The target is a DUF4232 domain-containing protein from Streptomyces, and the binder is a 78-residue minibinder.

Target sequence: MQITAERQDGPPYTHLTLSAKNTSGAGCEMKEYPHIHFLDNARGIVPPVAKSKPQAPVILEPGQSAYVAVRMSEGGRKESTETVKEFTVTLKANGGGMAVVKSPAPEGLSVNPQKWATGYWTTELRNGADDF

Starting binder: GNYRKEMIKEKDGIKITIVLRYDADKDEIVAIGTDENGKEYESIQPVYEERDEDIYELFETVAEHAFEYFRHKIKKNQ

The predicted pose of the binder on its target:
């Protein structure tokens, strides 16, 4: 599995899109949501948004990708955030493991542990799958 | 029953003793890491209602993430 991260439209940059590509030769079940830990923060794994849960497990054939939106903060001018430059992602699927992902931005990512959340893995981010 | 787990993890020359315990009052998993100099680090994982794993499987995931977080903290202090 190959994990990449991109910031969604901004400023303010409040959301990431994570992409997971199945680089193996076999089908891979993507269960539930990614376990994400922003490495400059002690609050552990980012919580999921229940309404984004898919009706069925996401299964990736070789070369296919899954996506998830991650809210880092709400973008308020007085919002208290912390700067992080790396995070870990654990997949809850066959052949899961941990990836360390560097910030796509050289200045780092601004995160708010009181507001952060992750969606569930999906094959397409559309029709409000990234609206939280 | 308080579930508790202890382990030693080592990667890239950094060795950390990790103790995980469940705090029933706060519904949290507390991870305490101790480096070779005796310095302690803490990571706190709230237990979310929407999880798909039982608490024991969650301990395994928390340990993996906590270890990398503690290594990160140690590297930044050097």
């Amino acid at each position: 599995m190959q994990i990449t991260a991109e910031r969604q439209d901004g400023p303010p940059y409040t959301h990431l899109t994570l992409s997971a590509k199945n680089t193996s030769g076999a089908g891979c079940e993507m269960k539930e949501y990614p376990h994400i830990h922003f490495l400059d923060n002690a609050r552990g794994i980012v919580p999921p948004v229940a309404k984004s849960k898919p009706q069925a497990p996401v299964i990736l054939e070789p070369g296919q990708s899954a996506y998830v939106a991650v809210r880092m903060s709400e973008g308020g001018r007085k919002e208290s955030t912390e700067t992080v430059k790396e995070f870990t992602v654990t997949l809850k699927a066959n052949g899961g493991g941990m990836a360390v992902v560097k910030s796509p931005a050289p200045e780092g990512l601004s995160v708010n542990p009181q507001k952060w959340a992750t969606g569930y893995w999906t094959t397409e981010l559309r029709n409000g799958a990234d609206d939280f | 029953g308080n579930y508790r787990k202890e382990m030693i993890k080592e990667k890239d020359g950094i060795k950390i003793t990790i103790v995980l315990r469940y705090d029933a009052d706060k519904d949290e998993i507390v991870a305490i890491g101790t480096d070779e100099n005796g310095k302690e680090y803490e990571s706190i994982q709230p237990v979310y209602e929407e999880r798909d794993e039982d608490i024991y499987e969650l301990f395994e995931t928390v340990a993996e993430h906590a270890f990398e977080y503690f290594r990160h903290k140690i590297k930044k202090n050097q």

The target's site spans strands carrying His35, His37, Thr88 and Thr90, and loops that include Ala42 to Ile45 and Lys92 to Met98. All structures and outcomes here are computed, not measured, so real binding may differ.

## Mutant 1: Q45L+E68W

Problem: What do two hydrophobic replacements do, Q45L in the binder's fourth strand and E68W in its helix?

Solution: Predicted affinity falls. Gln45 hydrogen-bonds to the backbone of target Ile45, which leucine's side chain cannot do, while Glu68 rests on target Thr88 and Met98. The mutant cannot be placed reliably, so its contacts are unknown.

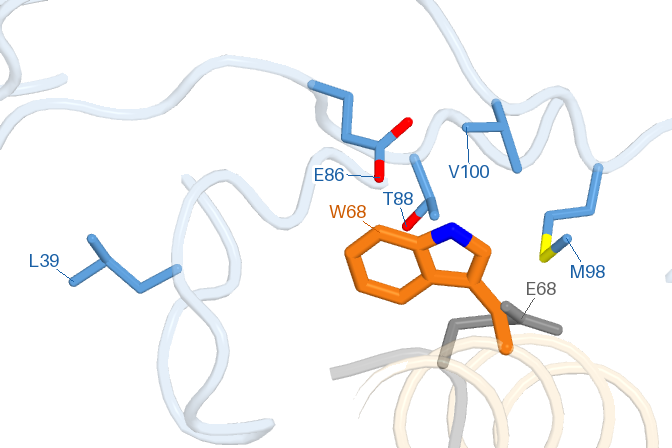
E68W near target Thr88 and Met98, with the old side chain gray, the new one orange and target residues blue. Throughout, dashed lines are the polar contacts of just the one model drawn; the discussion ignores those that don't recur across predictions.

## Mutant 2: V62K

Problem: How does a positive charge in the helix, V62K, fare?

Solution: It scores below the start. Val62 only grazes target Ile45, and with lysine the binding position becomes uncertain. A charge may be unwelcome beside that hydrophobic side chain.

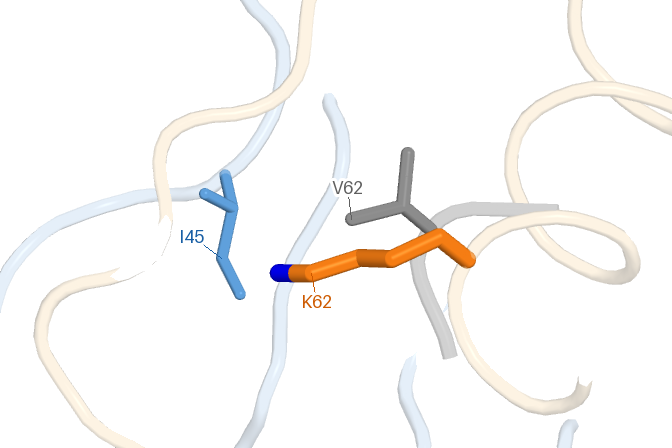
V62K beside target Ile45.

## Mutant 3: Q45R+D52L

Problem: What if the fourth strand gains a charge and the following loop loses one, in Q45R+D52L?

Solution: The modelled interaction gets weaker. Leucine removes the negative charge that Asp52 holds near target Glu32, but arginine replaces a glutamine fitted against target Gly44 and Ile45. No dependable complex emerges to separate these effects.

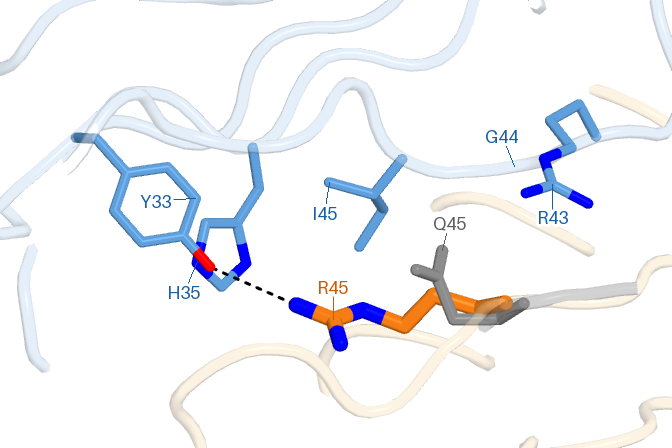
Q45R near target Arg43, Gly44 and Ile45.

## Mutant 4: P46E+Y69D

Problem: What follows from two acids, P46E in the fourth strand and Y69D in the helix?

Solution: Predicted affinity falls sharply. Pro46 merely brushes target Arg43, whereas Tyr69 lies against target His37, Leu39, Asn41 and Ala42. Losing that broad ring is a plausible cause, though the mutant's placement is unresolved.

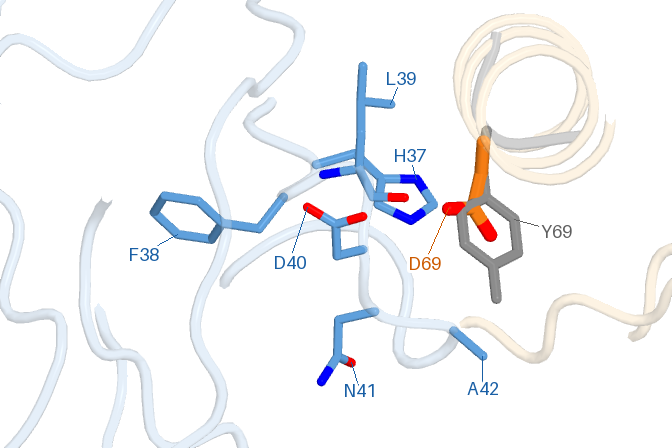
Y69D overlaid on the earlier complex, near target His37, Leu39, Asn41 and Ala42.

## Mutant 5: E64F+H72R

Problem: How does the helix take E64F+H72R?

Solution: This mutant is predicted to bind more weakly. Glu64 hardly reaches target Met98, while His72 touches target Leu39 and hydrogen-bonds to Asp40. Without a trustworthy model of the new contacts, neither replacement can be singled out.

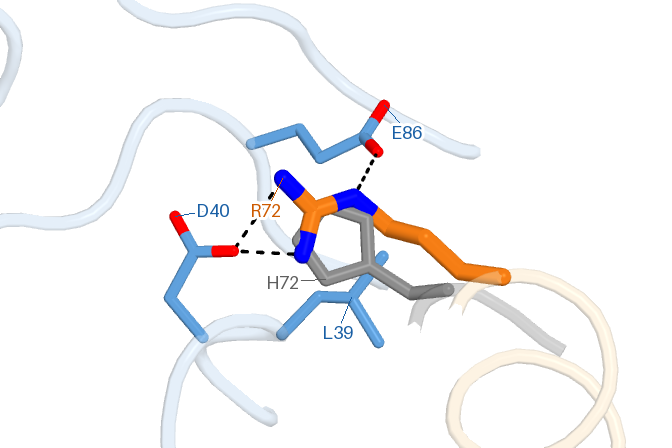
H72R near target Leu39, Asp40 and Glu86.

## Mutant 6: S43W

Problem: What happens when a small strand residue becomes the largest, in S43W?

Solution: The modelled interface deteriorates badly. Ser43 sits just within reach of target His37, Ala42 and Gly44. Tryptophan yields no convincing arrangement, perhaps because it is too bulky for that space.

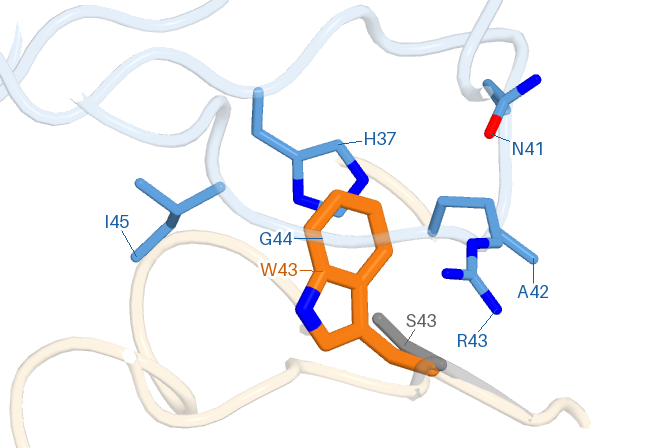
S43W overlaid on the earlier complex, near target His37, Ala42 and Gly44.

## Mutant 7: E42Y

Problem: One position earlier on the strand, what does E42Y do?

Solution: The mutant scores below the start. Glu42 has only a glancing contact with target Ala42, and tyrosine leaves the binder's placement in doubt. The contacts do not explain why.

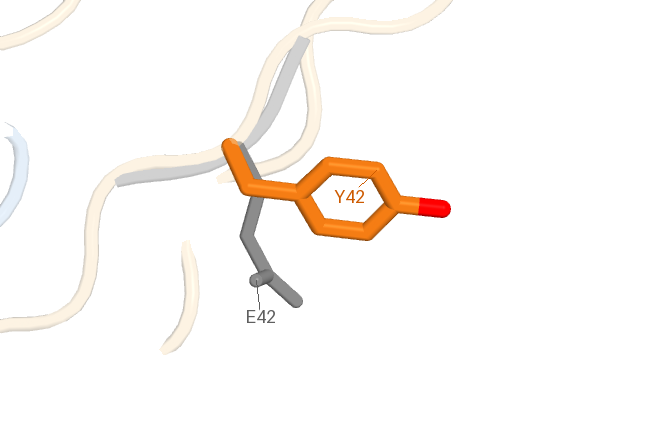
E42Y overlaid on the earlier complex, with no target residue near enough to draw.

## Mutant 8: T61R+Y69V

Problem: What if one helix side chain grows and another shrinks, in T61R+Y69V?

Solution: The modelled interaction gets much weaker. Thr61 leans on target His35, where arginine might be crowded, and valine probably cannot cover the target patch under Tyr69. Both are inferences, since the new complex is uncertain.

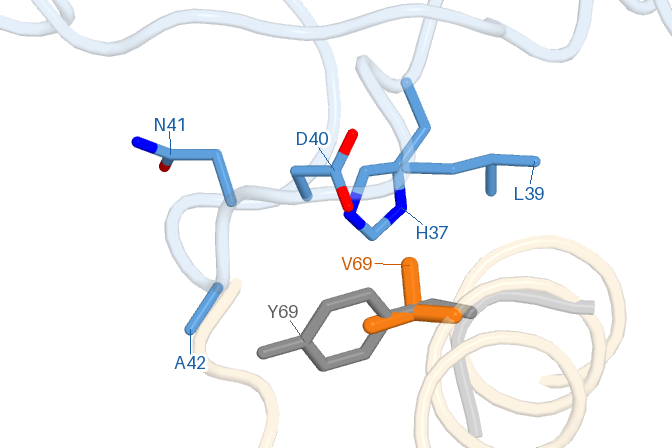
Y69V overlaid on the earlier complex, near target His37, Leu39 and Ala42.

## Mutant 9: V62Y+Y69E

Problem: How does the helix respond to gaining one tyrosine and losing another, in V62Y+Y69E?

Solution: It scores far below the start, with no reliable binding position. Val62 offers little contact to lose, but Tyr69 offers much. Every mutant lacking Tyr69 fares very poorly, suggesting that its ring matters, although each carries a second replacement.

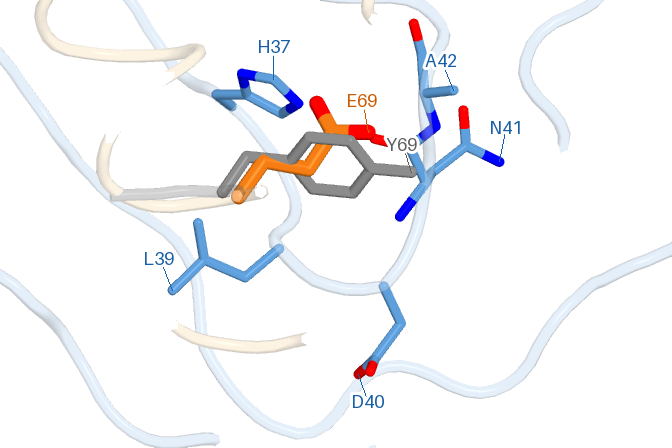
Y69E overlaid on the earlier complex, near target His37, Asp40 and Asn41.

## Mutant 10: R51M

Problem: What does R51M do in the loop between the fourth strand and the helix?

Solution: Predicted affinity rises greatly, making this the best design so far. Arg51 only skims target Tyr33, whereas Met51 settles against target Ile45, a likely match for its flexible, nonpolar side chain. Nearby, binder Glu50 gains contact with target Pro48 and binder Glu53 with target Tyr33, while binder Asp52 stops pressing on target Glu32. R51M is carried forward.

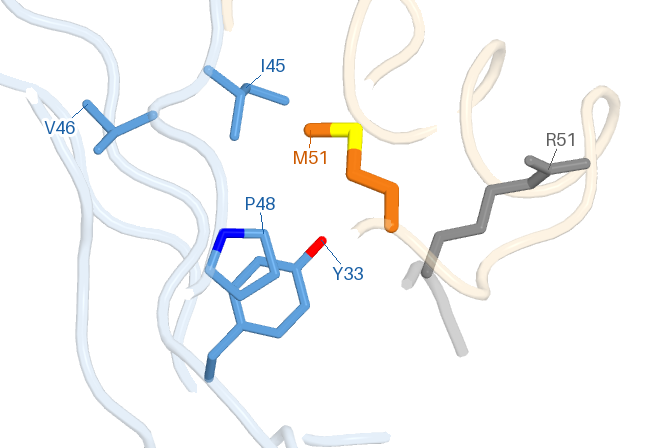
R51M near target Tyr33, Ile45 and Pro48.

## Mutant 11: E53F+A66E

Problem: What comes of adding E53F in the loop and A66E in the helix?

Solution: The modelled interface deteriorates markedly. Glu53 hydrogen-bonds to target Tyr33 and His35; phenylalanine touches both but cannot form those bonds. Glu66, like the alanine before it, makes only faint contact around target His37. Binder Thr61 also loses its hydrogen bond to target His35, so lost polar contacts may explain the drop.

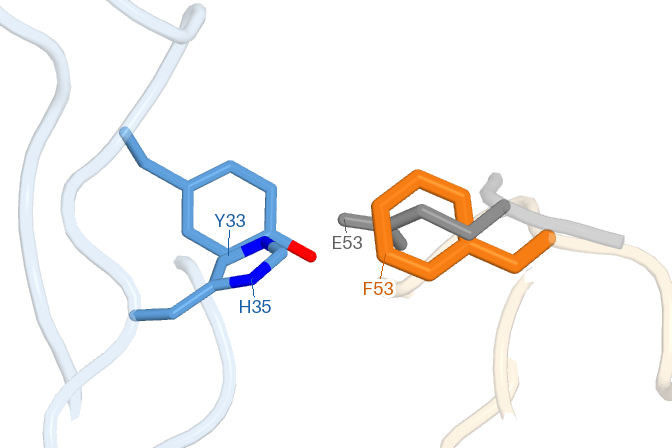
E53F beside target Tyr33 and His35.

## Mutant 12: S43L+H72R

Problem: How does S43L in the strand combine with H72R in the helix?

Solution: This mutant is predicted to bind more tightly, and both replacements stay. Leu43 gives up serine's hydrogen bond to the backbone of target Ala42 but nestles against target His37, Ala42 and Arg43, apparently fitting where tryptophan may not. Arg72 keeps contact with target Leu39 and trades histidine's hydrogen bonds to target Asp40 and Glu86 for a salt bridge with Glu86. Binder Ile44 gains a backbone hydrogen bond with target Gly44. H72R also appears in mutant 5, and is never tested alone, so its own contribution is unclear.

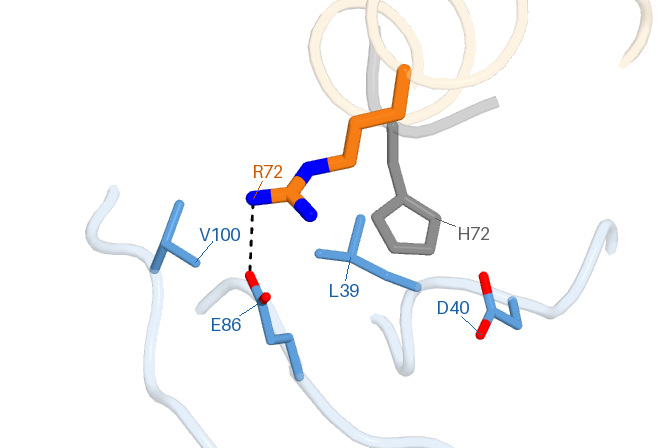
H72R near target Leu39, Asp40, Glu86 and Val100.

## Mutant 13: I44K+E53K

Problem: What do lysines in the strand and loop, I44K+E53K, bring?

Solution: Predicted affinity falls steeply from the best design so far. Lys44 preserves the backbone hydrogen bonds to target Ala42 and Gly44, but neighbouring binder Leu43 loses touch with target His37 and Arg43. Lys53 finds no lasting partner in place of glutamate's bonds to target Tyr33 and His35. Either loss could contribute.

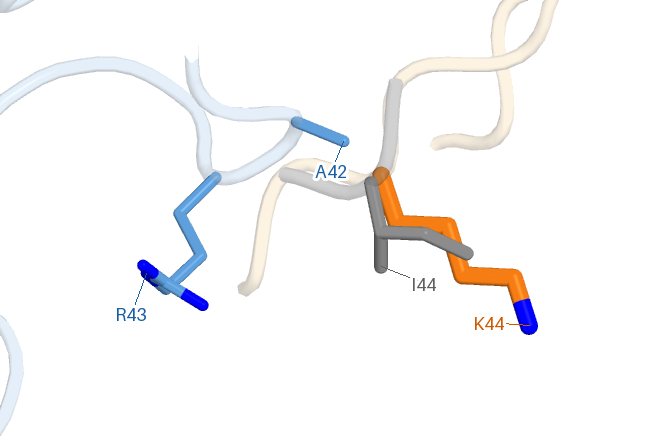
I44K beside target Ala42 and Arg43.

## Mutant 14: D52Q+E64W

Problem: What if the loop and helix each lose an acid, in D52Q+E64W?

Solution: The modelled interaction becomes far weaker. Asp52, though near the like-charged target Glu32, forms a salt bridge with target Lys53 that neutral glutamine cannot. Glu64 hydrogen-bonds to target Thr90 and rests on Met98, while tryptophan just brushes Met98. Binder Glu53 also switches from target Tyr33 and His35 to target Lys53, which seems not to compensate.

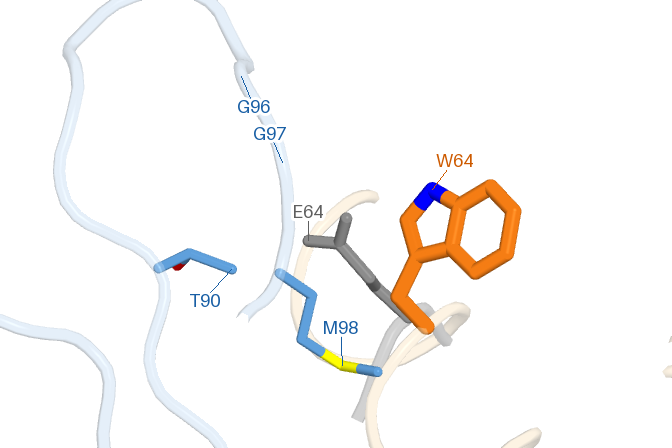
E64W near target Thr90, Gly96 and Met98.

## Mutant 15: E28G

Problem: What is the effect of E28G in the binder's third strand?

Solution: It scores far below the best design so far. Neither residue holds a steady contact with the target, yet binder Leu43 slips off target Arg43 and binder Ile44 loses its backbone bond to target Gly44. Flexible glycine may loosen the sheet that supports the binding strand.

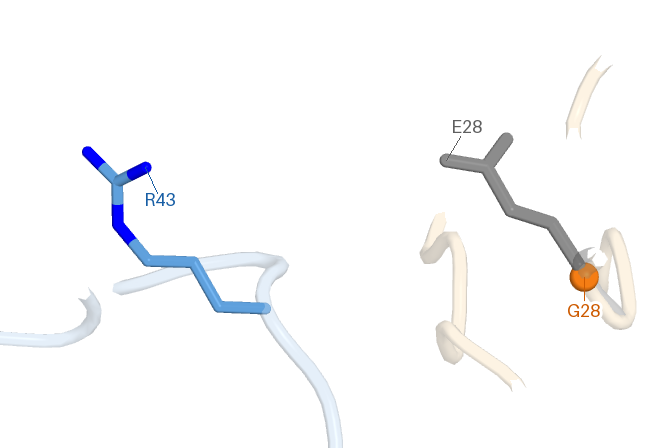
E28G with target Arg43.

## Mutant 16: T61I+E64R

Problem: What do two replacements a helical turn apart, T61I+E64R, do?

Solution: The modelled interface improves, and both are kept. Ile61 gives up threonine's hydrogen bond to target His35 but still touches that ring, and also reaches the nonpolar target Ile45 and Ala93. Arg64 lies along target Thr90 instead of hydrogen-bonding to it, and bonds to the backbone of target Lys92, Gly95 and Gly96. Its length and multiple donors plausibly suit this glycine-rich loop, though the gain belongs to the pair.

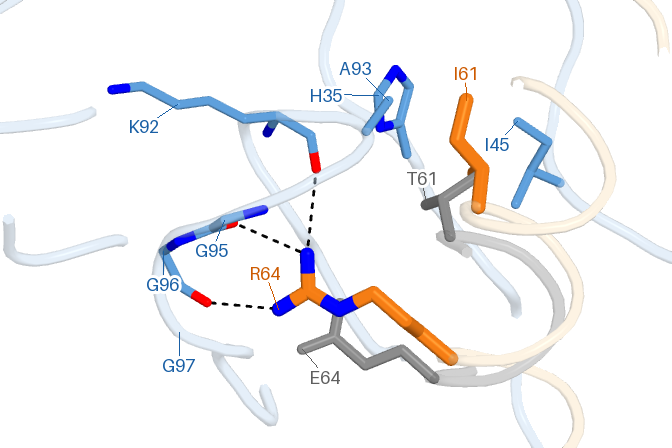
T61I+E64R near target His35, Ile45, Lys92, Ala93, Gly95 and Gly96.

## What the target wants

The best design overall is mutant 16, which carries S43L+R51M+T61I+E64R+H72R. It scores far above the start, and its interface is predicted with confidence.

Final binder: GNYRKEMIKEKDGIKITIVLRYDADKDEIVAIGTDENGKEYELIQPVYEEMDEDIYELFEIVARHAFEYFRRKIKKNQ

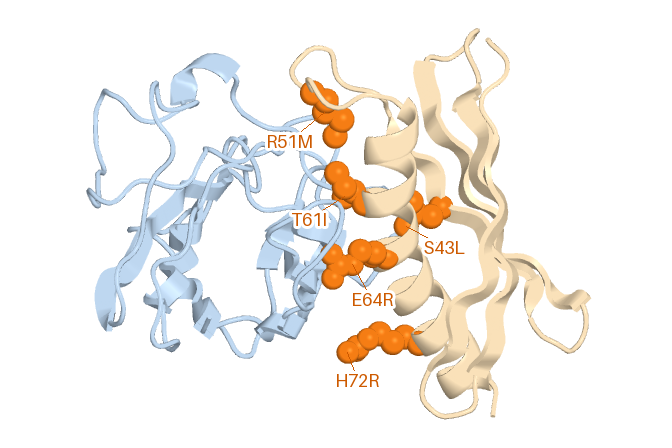
The final complex, with the target pale blue, the binder pale orange and the replaced side chains as orange spheres.

The predictions favor a binder strand paired through the Ile44 backbone with target Ala42 and Gly44, flanked by binder Leu43 and Gln45. They also favor nonpolar side chains around target Ile45: Met51, the only replacement shown to help on its own, and Ile61.

Along the binder's helix, the favored design keeps His65 hydrogen-bonded to target Thr88 and Thr90 (a position never varied) and the Tyr69 ring against target His37. Arginines at 64 and 72 reach the target's glycine-rich loop and Glu86, respectively. In the binder's loop, acids at 52 and 53 pair with target Lys53 and Tyr33.

The predictions argue against tryptophan at binder position 43, lysine at 62, tyrosine at 42 and glycine at 28 in the supporting strand. With less certainty, because the replacements come in pairs, they also disfavor aromatics at 64 and giving up Gln45, Asp52, Glu53 or Tyr69.